Antibody Fv design against a regulator of nucleoside diphosphate kinase

The target, from Rubripirellula obstinata: MLPDIITMNSTIELIDLDRDESETLTLVYPDEASSAEGKLSILSPLGSELLGRRVGESVTLHLLQRETRKRVQKVAFQPERVGAFNL

The starting Fv: VH: EVQLVESGGGVVQPGGSLRLSCVASGFTSGFHLMNWVRQAPGKGLEWVAFVVKFDILKYYAESVRGRFTISRDDSKNTVFLQMDSLRPEDTAIYYCAKAYYEDEPDSKIYVFDHWGQGTLVTVSS VL: QSALTQPASVSGSPGQSITISCTGTSSDVGNLDYVSWYRQHPGEAPKAIIFDVSKRLSGISNRFSGSKFGNTASLTISGLQAEDEADYYCAALAKDFRPLFGGGTKVTVL

The site runs from the target's L43 loop through helical P45 and E49 to H62–R66. The heavy chain makes most of the starting contacts, including salt bridges to target E49 and R66. Numbering is sequential along each chain. All structures, and all verdicts on binding, are computed rather than measured.

1. With heavy-chain F50Y, the binder is predicted to bind about as tightly as the starting design. Either ring packs against target L43, and the added hydroxyl finds no partner on the target. We keep phenylalanine.

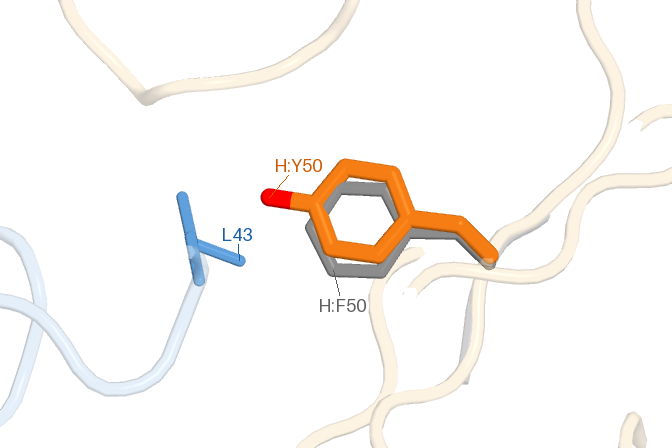
Heavy-chain F50Y beside target L43, with the old side chain gray, the new one orange and target residues blue. Dashes in these pictures mark polar contacts in a single prediction; only those that persist from model to model count as bonds in the text.

2. Carrying heavy-chain F31P and light-chain N31S, the binder is expected to attach with much the same firmness. Neither position holds a steady target contact before or after, which probably explains the indifference. Neither swap is kept.

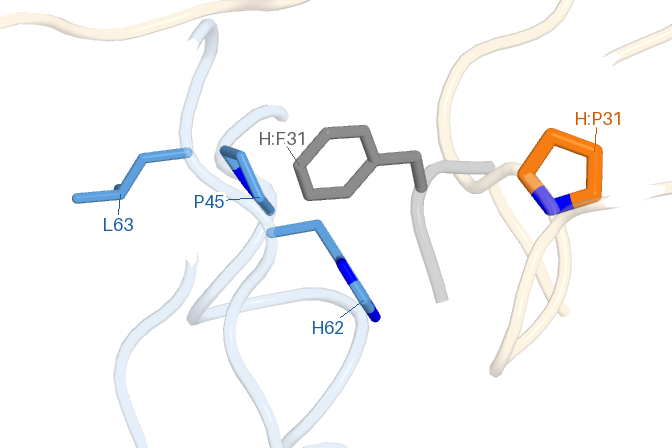
Heavy-chain F31P with target P45, H62 and L63.

3. With heavy-chain S29N and I56W and light-chain F97V, the modelled complex appears about as stable as before. The tryptophan leaves target M8 for I42 and L51 and hydrogen-bonds to the S48 backbone. The valine retains target P30 but exchanges L43 for D31, while position 29 stays peripheral. Neighboring contacts also come and go, so gains and losses may cancel. The starting design stands.

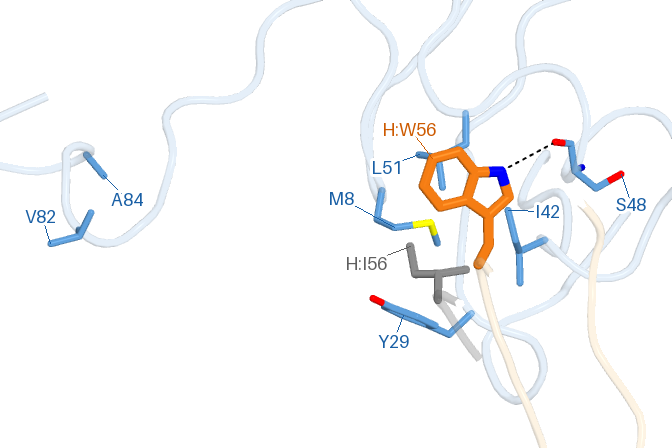
Heavy-chain I56W with target M8, Y29, I42, S48, L51, V82 and A84.

4. The predicted outcome of heavy-chain T28N and Y100E is an improvement. The asparagine still rests on target H62 but loses threonine's hydrogen bond. The glutamate preserves tyrosine's packing on target P45, L63 and L64 and adds a hydrogen bond to the L64 backbone. Heavy-chain S107 and light-chain K55 now hydrogen-bond to target Q65. These polar gains may outweigh the packing that heavy-chain I109 and V111 lose on target L64. Both swaps go forward, with the credit undivided.

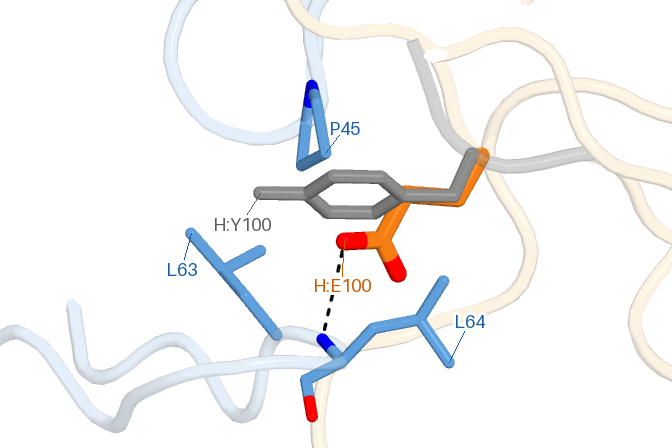
Heavy-chain Y100E with target P45, L63 and L64.

5. In predicted binding, heavy-chain H32Y makes the binder inferior to the best design so far. Tyrosine adds target S44 to histidine's contacts with P45 and S48, but heavy-chain E100 comes off P45. I suspect the larger ring crowds this helix, and histidine stays.

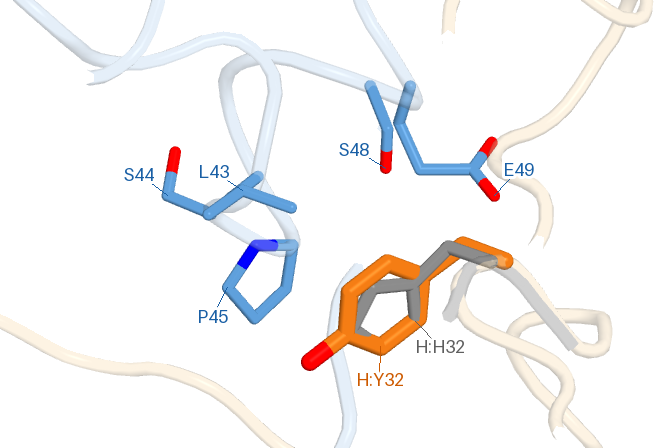
Heavy-chain H32Y with target L43, S44, P45, S48 and E49.

6. With heavy-chain N28T and H32Y and light-chain K55Q, the binder is predicted to bind far less tightly. Threonine regains its hydrogen bond to target H62, and tyrosine sits as in round 5, but the glutamine loses lysine's packing and hydrogen bond on target Q65. That loss could explain the steeper fall, although N28T cannot be excluded. All are dropped.

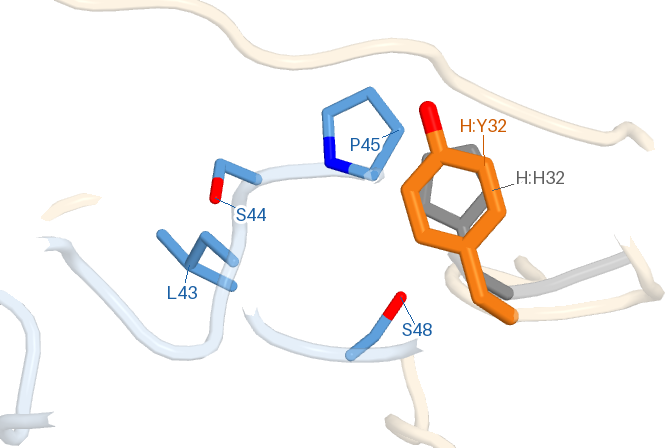
Heavy-chain H32Y with target L43, S44, P45 and S48.

7. Carrying heavy-chain I56Y, Y101L and I109L, the binder is expected to attach much less firmly. Previously I56 lay against target M8 and L51, Y101 against L43 and S44, and I109 only grazed Q65. The variant has no reliable docked arrangement, so we cannot assign blame, and we keep none of it.

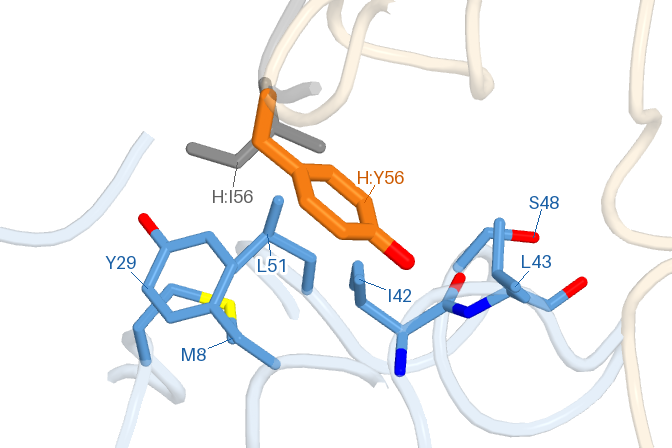
Heavy-chain I56Y, laid onto the earlier pose, with target M8, Y29, I42, L43, S48 and L51.

8. With heavy-chain D103A and P105R, the modelled complex appears less stable than the best design so far. Both original residues merely brush target S35; arginine does no more, and alanine loses touch. However, heavy-chain E102 loses its salt bridge to target R66. Removing an acid and a proline while adding a positive charge may unsettle CDR-H3. The pair is discarded.

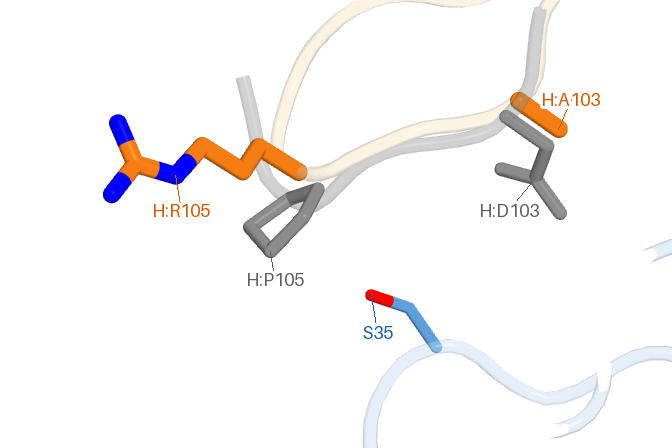
Heavy-chain D103A and P105R with target S35.

9. The predicted outcome of heavy-chain H32S is a gain. Histidine's packing on target P45 and S48 gives way to a hydrogen bond with S48. Taken with round 5, this suggests that a small residue fits best against the helix. Serine is carried forward.

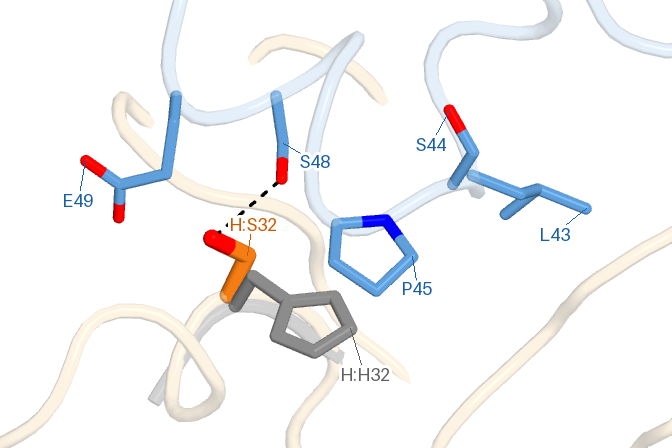
Heavy-chain H32S with target L43, S44, P45, S48 and E49.

10. In predicted binding, heavy-chain D55N, E100K and P105L make the binder superior to the best design so far. The pose shifts. Lysine gives up target P45 and the L64 hydrogen bond, lying instead along H62, L63 and L64. Leucine reaches hydrophobic target L40, while position 55 still has no steady contact. Heavy-chain K53 exchanges its salt bridge with target E49 for hydrogen bonds to the E49 and L51 backbone. Heavy-chain F54 gains target G52, and Y101 loses its packing on L43 and S44. All three swaps are kept.

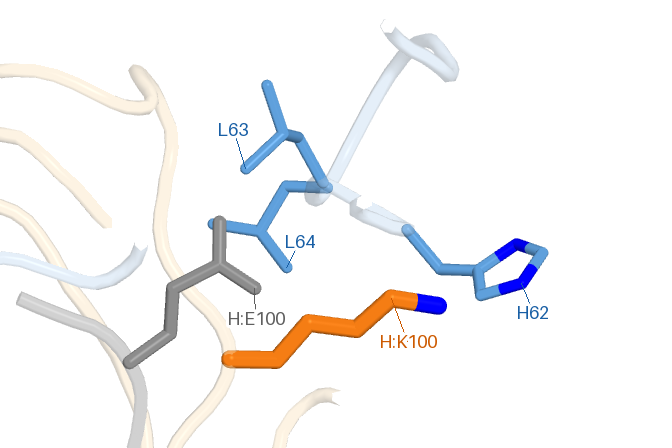
Heavy-chain E100K, with the old binder laid onto the new pose, beside target H62, L63 and L64.

11. With heavy-chain K53Y, the binder is predicted to bind far more weakly, and no dependable pose emerges. Lysine's amino group was donating hydrogen bonds to the target backbone at E49 and L51, despite the nearby positive charge of target R53. A rigid aromatic ring probably cannot reproduce that geometry. Lysine stays.

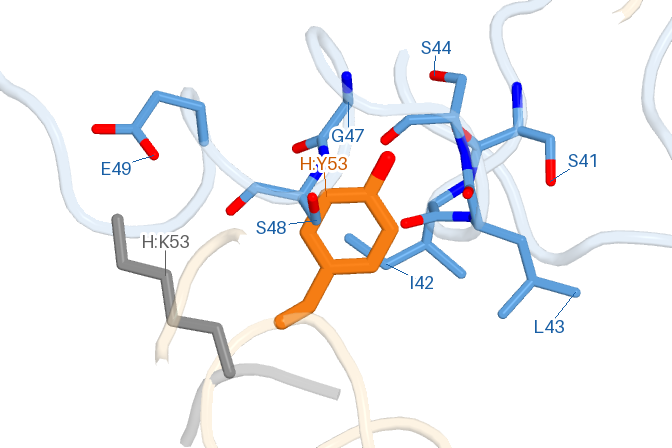
Heavy-chain K53Y, laid onto the earlier pose, with target S41, I42, L43, S44, G47, S48 and E49.

12. Carrying heavy-chain S32A, the binder is expected to attach about as firmly. In the shifted pose serine simply packs on target S48, and alanine covers both S48 and E49. Smallness therefore seems to matter more than the hydroxyl. We retain serine.

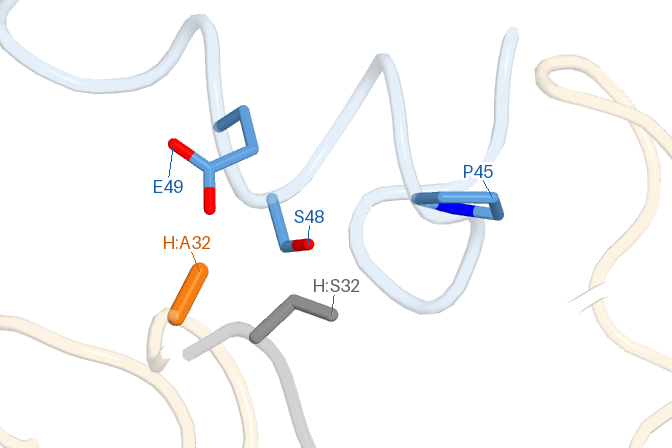
Heavy-chain S32A with target P45, S48 and E49.

13. With heavy-chain K100Y, the modelled complex appears far less stable than the best design so far. Tyrosine trades target H62 for P45 and the pose moves: heavy-chain K53, F54 and Y101 return to their contacts from before round 10. This single swap suggests that position 100 helps set the docking geometry, with a flexible chain suiting it better than a ring. Lysine remains.

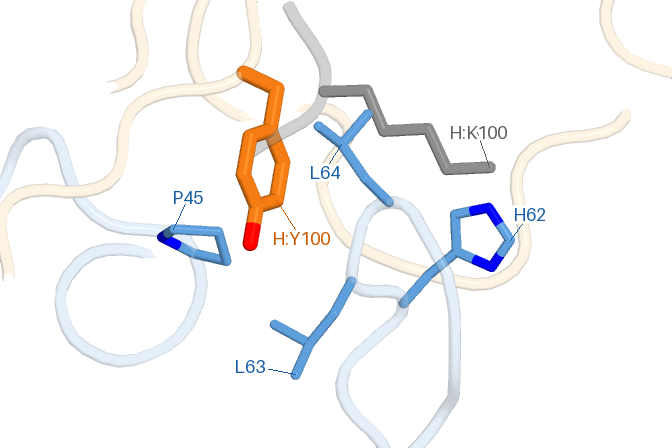
Heavy-chain K100Y, with the old binder laid onto the new pose, beside target P45, H62, L63 and L64.

14. The predicted outcome of heavy-chain G30D, F54L and S107P is essentially no change. Position 30 still only skims target E49. Leucine holds target L51 but loses G52, while proline adds S44 to serine's contact with L43. Heavy-chain S29 loses its hydrogen bond to the target T60 backbone. The changes may offset one another, and none is adopted.

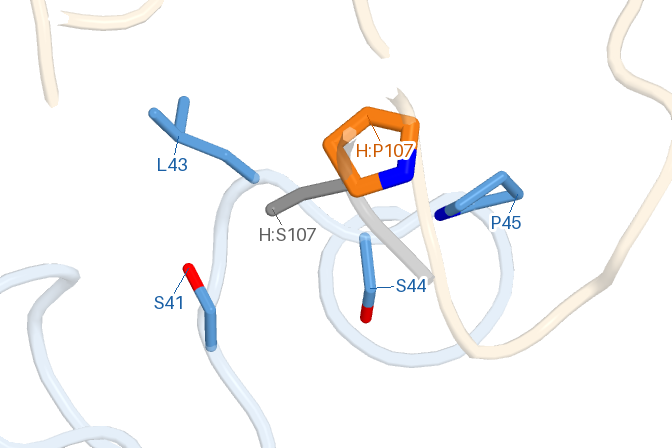
Heavy-chain S107P with target S41, L43, S44 and P45.

15. In predicted binding, heavy-chain L33P and L105G leave the binder far inferior, without a credible pose. Glycine removes the side chain that packed on target L40. L33 hardly touched target L43, but proline there could distort the end of CDR-H1. Either might be responsible, and both are dropped.

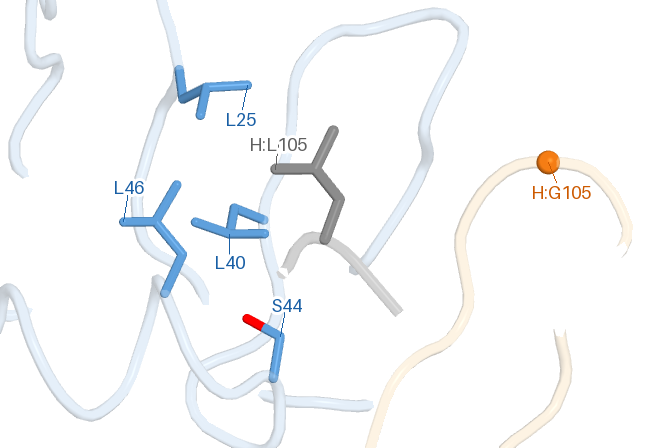
Heavy-chain L105G, laid onto the earlier pose, with target L25, L40, S44 and L46.

16. With heavy-chain L57P and D103S and light-chain L57D, the binder is predicted to bind much less tightly. Proline abandons target P30 and L43 for I42, and neighboring heavy-chain I56 comes off M8 and L51. Serine forfeits the salt bridge that D103 now makes with target R66. The light-chain aspartate loses a faint contact with target L64. Both hydrophobic and ionic losses plausibly contribute, and nothing is kept.

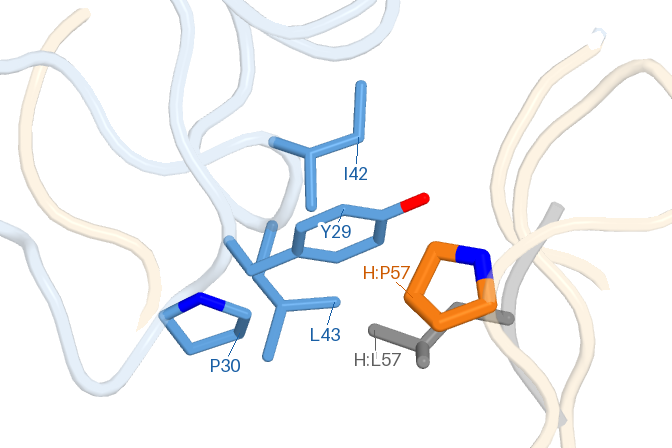
Heavy-chain L57P with target Y29, P30, I42 and L43.

The best design overall comes from round 10 and differs from the start by heavy-chain T28N, H32S, D55N, Y100K and P105L. It is predicted to bind far better than the start, with a confidently modelled interface.

Its sequence: VH: EVQLVESGGGVVQPGGSLRLSCVASGFNSGFSLMNWVRQAPGKGLEWVAFVVKFNILKYYAESVRGRFTISRDDSKNTVFLQMDSLRPEDTAIYYCAKAKYEDELDSKIYVFDHWGQGTLVTVSS VL: QSALTQPASVSGSPGQSITISCTGTSSDVGNLDYVSWYRQHPGEAPKAIIFDVSKRLSGISNRFSGSKFGNTASLTISGLQAEDEADYYCAALAKDFRPLFGGGTKVTVL

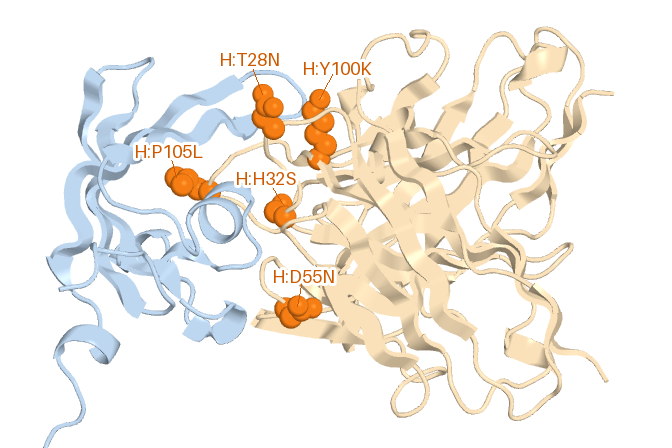
The final complex, with the target pale blue, the binder pale orange and side chains that differ from the start as orange spheres.

The predictions favor hydrophobic cover for target M8, P30, L43 and L51, supplied by heavy-chain F50, F54, I56 and L57 and light-chain F97. Heavy-chain L105 covers target L40, and light-chain F51 rests on L64 and Q65. In the heavy chain, the clearest preferences are serine or alanine at 32 against target S48, lysine at 53 for the E49 and L51 backbone, and lysine at 100 along H62–L64.

Though never tested singly, other heavy-chain residues supply polar anchors in the model. Acidic D103 and E104 pair with target R66, E104 also pairs with K70, and Y101 hydrogen-bonds to the backbone of L43 and L64. The predictions argue against tyrosine at heavy-chain 32, 53 or 100. More tentatively, since these swaps came in groups, they discourage proline at heavy-chain 33 or 57, losing the acid at 103 and stripping the side chain from 105.